# Side-chain changes in an antibody Fv designed against an acyl-CoA dehydrogenase

The target was an acyl-CoA dehydrogenase from Actinomycetota, possibly a single domain of it.

Target sequence: MADVSFEKDILPLFTETDIDHMNDQGVMLSDYDYMKEPDNAADVLRTLEDGSMPPTWGGGGGAWSEDKVALFRSWAEGGYKP

Starting Fv, numbered sequentially along each chain: VH: EVKLLESGPGLVQPSQTLSLTCTVSGFSLSKSVVSWVRQPPGKGLEWIAAITVGGRATYNSALKSRLSINRDTSKSQVFLKMNSLQTEDTAIYFCTRQKFPPSLAYWGPGTMVTVSS VL: DIQMTQSPPSLSASLGDKVTITCQASQDIKMFVAWYQQKPGKAPRQLIRYADSLDLGTPSRFSGSGSGRDFSFSISNVASEDIASYYCLQAYSPKTFGAGTKLEIK

Structure prediction before any mutation:
């Protein structure tokens, strides 16, 4: 089982625009302590899976590919490694 | 523990300005979105204003011309002002903290404001 | 602004019934709906977020469903402690509540 790292593998999946938009709404996508909380990770994963995040308005990156969603899911299932 | 506590004048006269304070604890105001919601006696809930993490204000469009929302993150306080009070502004005023996915997850107990001459 | 049309405005139910409350949005709001319970003299309590996700401490007899414009909230096995008013919230900005549904036990 590959170790999926938040800093190396997950954080780069978000654009700077996605991070800024979600920060203004109190979702700290670039903050490991926020993202490692299981409830926060689960809520973010849910919106990635159904394509409602990242949003496309304001120049954001839009819905993730299935590969990116799967990588995030593996990170969460692997214990939220830094 | 997340807590929000509203404070305000209780009784005010028409045409005056309402000033409300929401004092928060158990979370960082600089990283949170806080809203105000009101409820006239016997009536439904009405969202009226929010302030974002970046300090941007949003308002209910019907009330926008009379509202101002601000905050002092060092004091953990959010402020709501409403000009030109009318009797129909009589309501319980709640402050709330937003959570993701978007929702108003944490509520204060509310403060009653009565607008009467 | 997005309007939320909530139905019915009141419900009368017997203990053990299943009841359903609906909200219709004036435009597509995806899954951005929350449901609130409010007992007399109390602040609202969030029961459900993101259309169907139960908040911690919400009894499993409560449920939500829907996406897009049409949303439902149900209470199975209604109990006396469920006497309250219920509100939907569309959670875009600016946010909008439905008009509410008062649940009574007959």
């Amino acid at each position: 089982m590959a170790d999926v790292s938040f800093e190396k593998d997950i954080l780069p999946l978000f654009t700077e625009t996605d991070i800024d938009h979600m920060n203004d709404q109190g979702v700290m996508l670039s903050d490991y302590d926020y993202m490692k909380e299981p409830d926060n990770a689960a809520d973010v994963l849910r919106t990635l899976e159904d394509g409602s995040m990242p949003p496309t308005w304001g120049g954001g990156g839009g819905a993730w590919s299935e590969d990116k969603v799967a990588l995030f899911r593996s990170w969460a299932e692997g214990g939220y490694k830094p | 523990e997340v807590k929000l506590l509203e404070s305000g004048p209780g009784l005010v006269q028409p045409s005056q300005t309402l000033s409300l304070t929401c004092t928060v604890s158990g979370f960082s105001l600089s990283k949170s979105v806080v809203s105000w919601v009101r409820q006239p006696p016997g009536k439904g809930l009405e969202w009226i204003a929010a302030i974002t993490v970046g300090g941007r204000a949003t308002y209910n469009s019907a009330l926008k011309s009379r509202l101002s929302i601000n905050r002092d993150t060092s004091k953990s306080q959010v402020f709501l002002k409403m000009n030109s009070l009318q009797t129909e502004d009589t309501a319980i005023y709640f402050c709330t903290r937003q959570k993701f996915p978007p929702s108003l997850a944490y509520w204060g107990p509310g403060t009653m404001v009565t607008v009467s001459s | 602004d997005i309007q939320m049309t909530q139905s019915p405005p009141s419900l009368s139910a017997s203990l053990g019934d299943k009841v359903t409350i609906t909200c219709q949005a004036s435009q597509d709001i995806k899954m951005f709906v929350a449901w609130y319970q409010q007992k007399p003299g109390k602040a609202p309590r969030q029961l459900i977020r993101y259309a169907d996700s139960l908040d911690l401490g919400t009894p499993s007899r409560f449920s939500g469903s829907g996406s897009g414009r049409d949303f439902s909230f149900s209470i199975s096995n209604v109990a006396s402690e469920d006497i309250a008013s219920y509100y939907c919230l569309q959670a875009y900005s600016p946010k909008t509540f439905g008009a509410g549904t008062k649940l009574e036990i007959k």

All structures and binding effects described here were computed, not measured.

## 1. Heavy V53S/light F32Y

Heavy V53, in CDR-H2, lay against target N23 and D24 and formed a main-chain hydrogen bond with D24, while light F32, in CDR-L1, rested on target S52. The V53S/F32Y variant was predicted to lose affinity relative to the starting design, which remained the current lead. Its pose was too uncertain to assign contacts. Both changes added a hydroxyl, which may have suited these packing sites poorly.

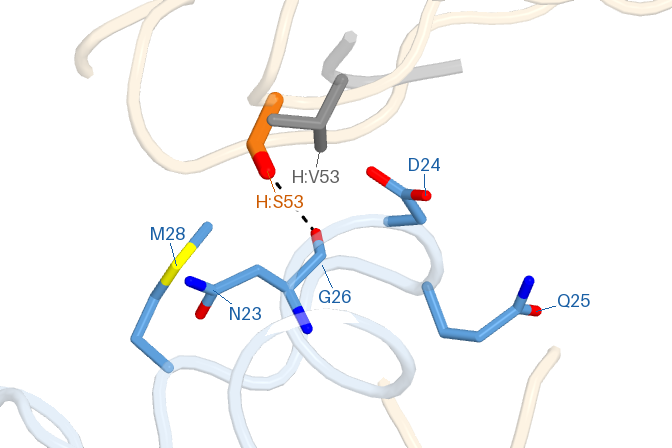
Heavy V53S near target N23, D24 and M28, with the old side chain gray, the new one orange and target residues blue. Each close-up shows one of several predicted models, with close polar atoms joined by dashes; the description keeps to bonds found in a majority of the models.

## 2. Light R49P/Y50I

Light R49, a framework residue, formed a salt bridge with target D43. Its CDR-L2 neighbor Y50 covered target R46, T47 and D50 and hydrogen-bonded to D50 and S52. Modeling suggested that R49P/Y50I greatly loosened binding compared with the current lead. No reliable pose emerged, but neither replacement could supply the original polar bonds, and proline may also have distorted the backbone.

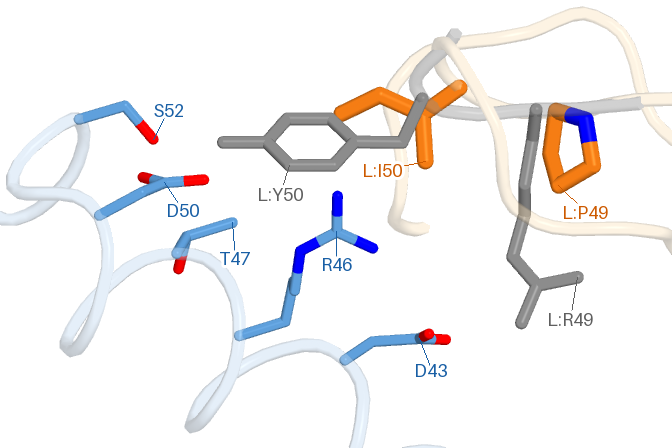
Light R49P/Y50I laid onto the earlier design's pose, beside target D43, R46, T47, D50 and S52.

## 3. Heavy T52S/G54K

In CDR-H2, heavy T52 touched and hydrogen-bonded to target D24, which heavy G54 also bonded through its backbone. T52S/G54K was predicted to be neutral for binding, and the current lead was retained. Serine preserved the threonine's contacts. Lysine kept the backbone bond, leaned on D24 and formed a salt bridge with target D20. Either these additions were worth little, or losing the threonine methyl offset them.

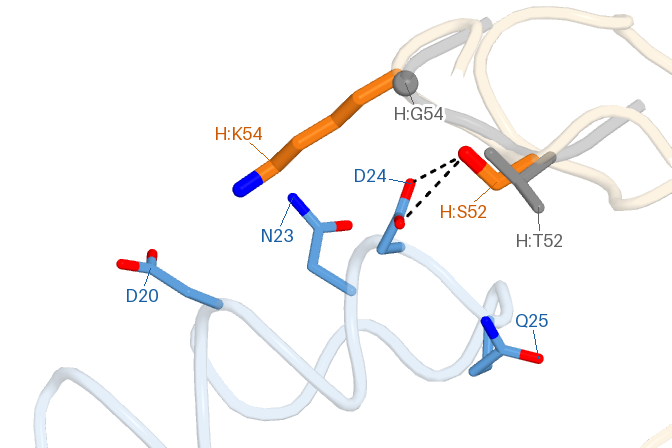
Heavy T52S/G54K beside target D20, N23, D24 and Q25.

## 4. Heavy Q98R/light R49F

Heavy Q98, in CDR-H3, hydrogen-bonded to target Q25, and light R49 paired with target D43. Q98R/R49F gave what was predicted to be a far poorer binder than the current lead. The complex could not be modeled with confidence. Phenylalanine could not balance the charge of D43, and arginine may have been too long for the space beside Q25.

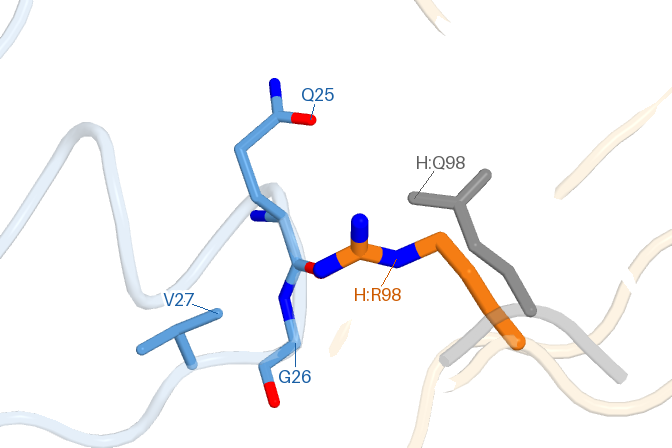
Heavy Q98R near target Q25, G26 and V27.

## 5. Heavy F100M/light D52L

Heavy F100, in CDR-H3, sat among target M22, V27, D43, V44, T47 and M53. Light D52, in CDR-L2, formed a salt bridge with target R46. Set against the current lead, F100M/D52L was computed to bind much worse. No dependable pose was obtained. Flexible methionine may have filled the largely nonpolar pocket less well than a ring, and leucine offered R46 no countercharge.

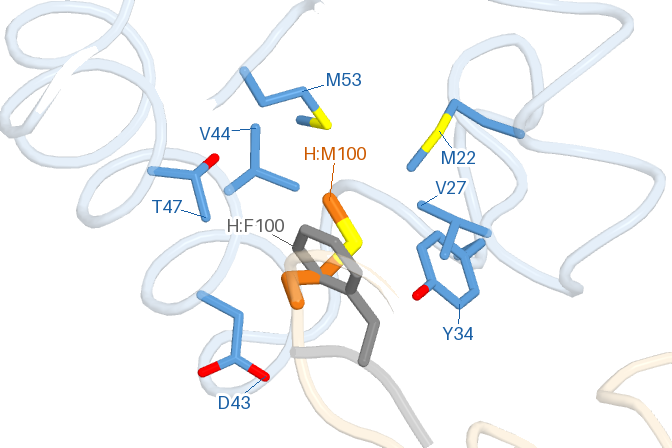
Heavy F100M among target M22, V27, D43, V44, T47 and M53.

## 6. Light M31G/K95A

Light M31, in CDR-L1, only grazed target R46 and D50, and light K95, in CDR-L3, made no lasting target contact. M31G/K95A seemed to leave predicted affinity where it was, and the current lead stood. Neither new residue engaged the target steadily, and heavy Q98 lost its hydrogen bond to target Q25. Both trimmed side chains were probably peripheral to binding.

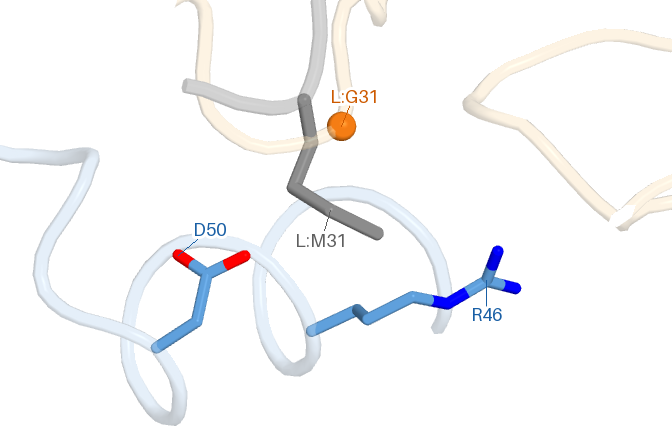
Light M31G near target R46 and D50.

## 7. Heavy V53T/R56I

Heavy V53 contacted target N23 and D24, and heavy R56, also in CDR-H2, formed a salt bridge with D24. The V53T/R56I variant lost predicted affinity relative to the current lead. Its placement on the target was uncertain. Threonine preserved the shape of valine but added polarity, while isoleucine removed a charge facing D24; either could have been responsible.

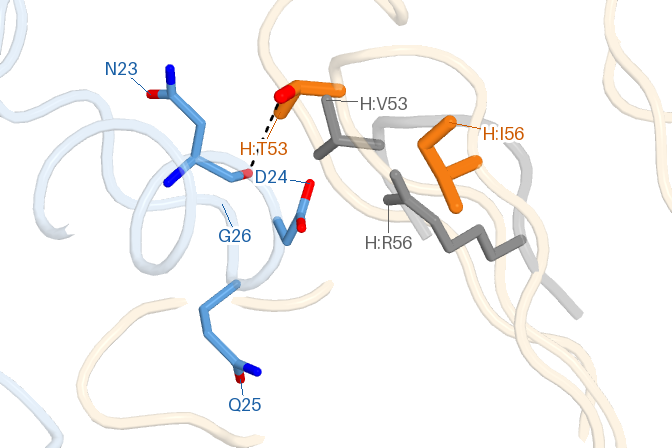
Heavy V53T/R56I beside target N23, D24, Q25 and G26.

## 8. Heavy G54K/light S53E

Heavy G54 bonded to target D24 through its backbone, and light S53, in CDR-L2, hydrogen-bonded to target R46. The modeled complex suggested that G54K/S53E tightened binding, and this variant became the current lead.

Lysine again reached target D20 while holding D24. Glutamate formed a salt bridge with R46, although it also lay near the like-charged target D43, and heavy V53 lost contact with target N23. The two new ion pairs plausibly outweighed these costs. The earlier neutral result with G54K hinted at a role for glutamate, but neither change was tested alone.

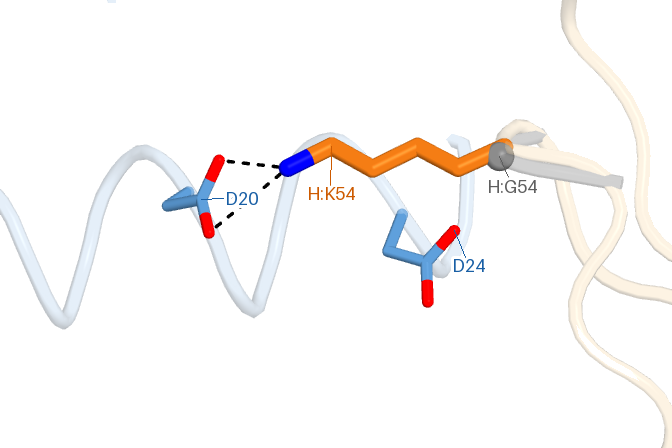
Heavy G54K beside target D20 and D24.

## 9. Heavy V33R/V53Q

Heavy V33, in CDR-H1, rested against target Q25, and heavy V53 against D24. V33R/V53Q was predicted to be strongly detrimental relative to the current lead, and it was discarded. No trustworthy pose was found. Long polar side chains may have crowded the target helix where compact valines had fitted.

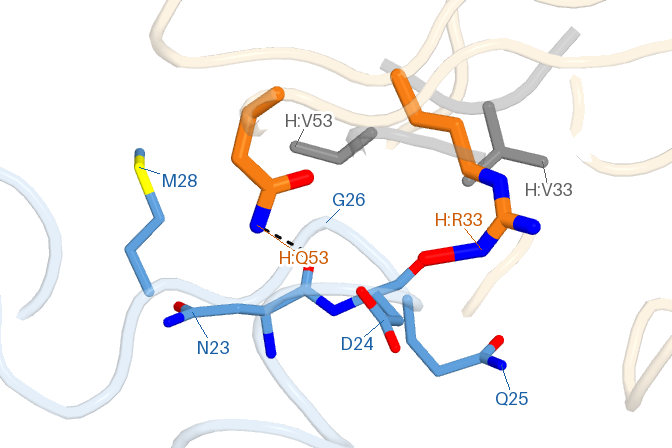
Heavy V33R/V53Q near target N23, D24, Q25, G26 and M28.

## 10. Light K30Q/Y50F

Light K30, in CDR-L1, touched target S52, and light Y50 hydrogen-bonded to target D50 and S52. K30Q/Y50F yielded a likely poorer binder than the current lead, according to the prediction. Glutamine still touched S52, and phenylalanine still covered target R46, T47 and D50, but both hydrogen bonds disappeared. The missing tyrosine hydroxyl was the simplest explanation, though K30Q may have contributed.

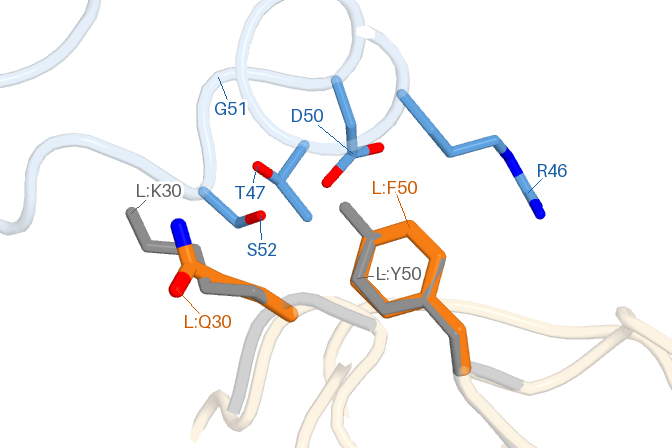
Light K30Q/Y50F beside target R46, T47, D50 and S52.

## 11. Heavy P102F/light I29V

Neither heavy P102, in CDR-H3, nor light I29, in CDR-L1, had a persistent target contact. Compared with the current lead, P102F/I29V was computed to bind better, and it was carried forward.

Phenylalanine packed against target M22 and Q25, whereas valine made no steady contact. Heavy V53 regained target N23, heavy Q98 bonded to the Q25 backbone and light E53 settled against target R46, although heavy P101 left target D43. The ring probably covered previously unused surface, but an indirect effect of I29V could not be excluded.

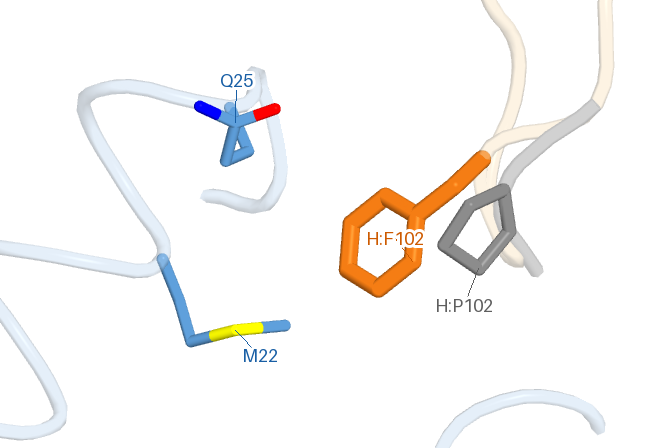
Heavy P102F beside target M22 and Q25.

## 12. Heavy T58D/light K30L

Heavy T58, in CDR-H2, had no stable target contact, while light K30 lay against target S52. T58D/K30L appeared to leave predicted affinity higher, and the variant became the current lead.

Aspartate likewise made no stable contact, and leucine kept the contact with S52. Heavy P101 returned to target D43 and light Y50 gained packing against S52, while light E53 lost its packing against target R46. These small shifts did not clearly explain the gain.

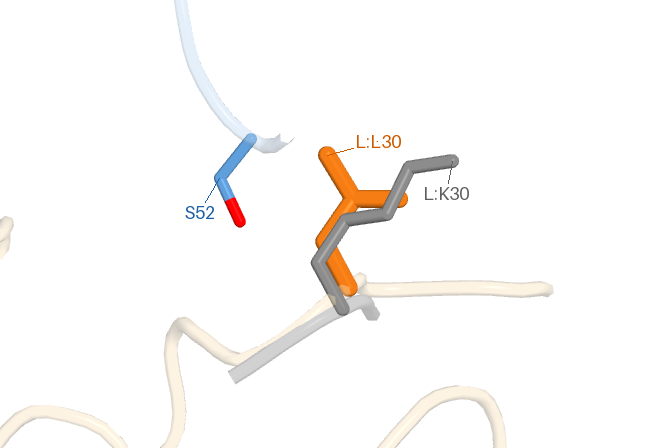
Light K30L beside target S52.

## 13. Light F32L/Y92F

Light F32 rested on target S52, and light Y92, in CDR-L3, on target W57. The F32L/Y92F variant was predicted to lose much affinity relative to the current lead. Phenylalanine at light 92 still met W57, but leucine scarcely reached S52. Heavy V53 and P101 also lost contact with target M28 and D43, respectively. The smaller side chain at light 32 may have loosened the fit, although the lost hydroxyl could also have mattered.

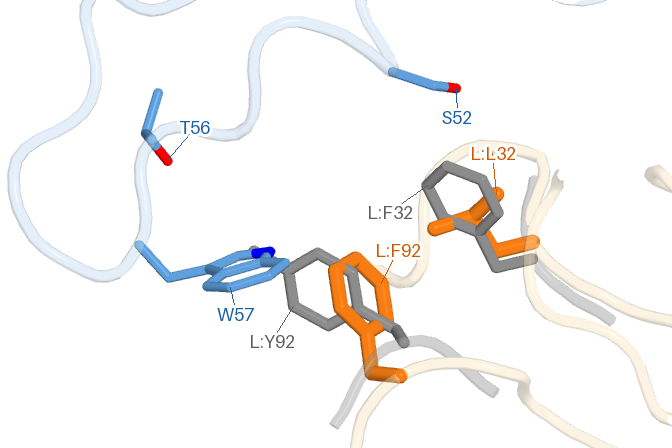
Light F32L/Y92F near target S52, T56 and W57.

## 14. Light E53T/Y92F

Light E53 formed a salt bridge with target R46 while lying near D43, and light Y92 touched target W57. The model suggested that E53T/Y92F loosened binding compared with the current lead.

Threonine offered R46 only a hydrogen bond, and this time phenylalanine had no steady hold on W57. Heavy P101 withdrew from target D43 and T47, and light Y50 lost packing against target S52. The salt bridge may have been worth its nearby repulsion, but Y92F confounded that reading.

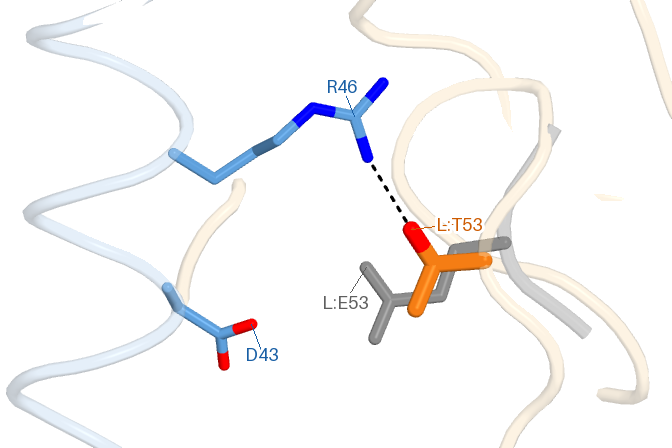
Light E53T near target D43 and R46.

## 15. Light Y50F/D52Q

Light Y50 hydrogen-bonded to target D50 and S52, and light D52 paired with target R46. Y50F/D52Q was predicted to be highly detrimental relative to the current lead and was not kept.

Phenylalanine retained the packing without the hydrogen bonds, and glutamine made no lasting contact. Heavy V53 lost target M28, and heavy P101 lost target D43 and T47. The drop was larger than for K30Q/Y50F, suggesting an added cost from the broken salt bridge, although the two variants had different parents.

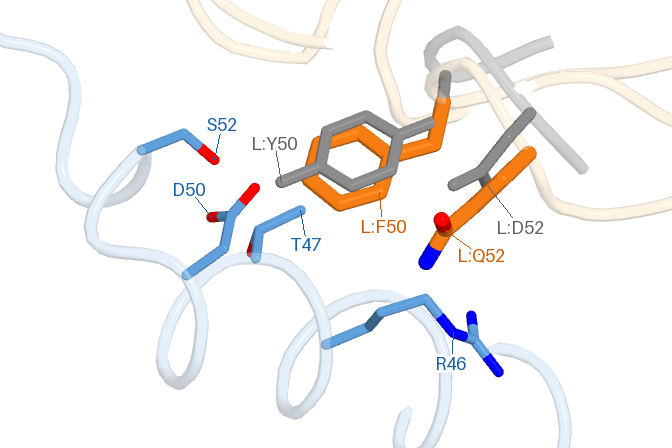
Light Y50F/D52Q beside target R46, T47, D50 and S52.

## The final design and the target's preferences

The best design was variant 12, which carried heavy G54K/T58D/P102F and light I29V/K30L/S53E. It had a confidently modeled interface and was predicted to bind far better than the starting Fv.

Final sequence: VH: EVKLLESGPGLVQPSQTLSLTCTVSGFSLSKSVVSWVRQPPGKGLEWIAAITVKGRADYNSALKSRLSINRDTSKSQVFLKMNSLQTEDTAIYFCTRQKFPFSLAYWGPGTMVTVSS VL: DIQMTQSPPSLSASLGDKVTITCQASQDVLMFVAWYQQKPGKAPRQLIRYADELDLGTPSRFSGSGSGRDFSFSISNVASEDIASYYCLQAYSPKTFGAGTKLEIK

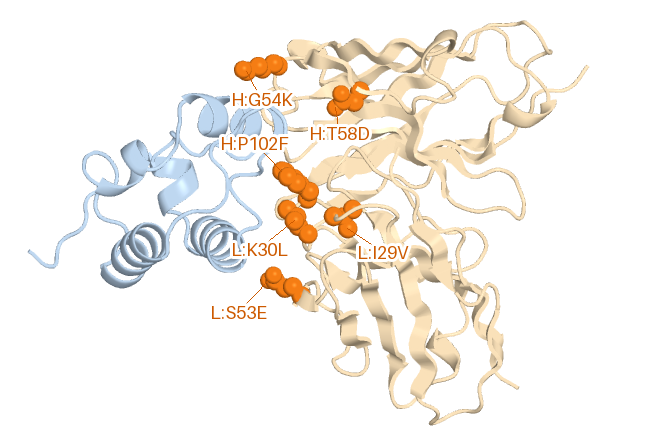
The final complex, with the target pale blue, the binder pale orange and the side chains that differ from the start as orange spheres.

Because changes came in pairs, preferences at single positions remained inferences. The predictions favored an aromatic core, with heavy F100 in the pocket lined by target M22, V27, V44 and M53, and heavy F102 against M22, Q25 and W57. Along the target's D50 to W57 stretch, they favored light F32 and tyrosines at light 50 and 92, with the Y50 hydroxyl bonding to D50 and S52.

Around this core, they favored complementary charges: heavy K54 and R56 facing target D20 and D24, light R49 facing D43, and light D52 and E53 facing R46. Compact valines at heavy 33 and 53 suited the helix bearing D24 and Q25, with glutamine at heavy 98 bonding to Q25. Heavy 52 tolerated serine, and light 31 and 95 tolerated truncation.

The predictions argued against removing salt bridges, replacing the aromatic rings with aliphatic side chains, stripping the tyrosine hydroxyls, or putting polar or longer residues in place of the two heavy-chain valines.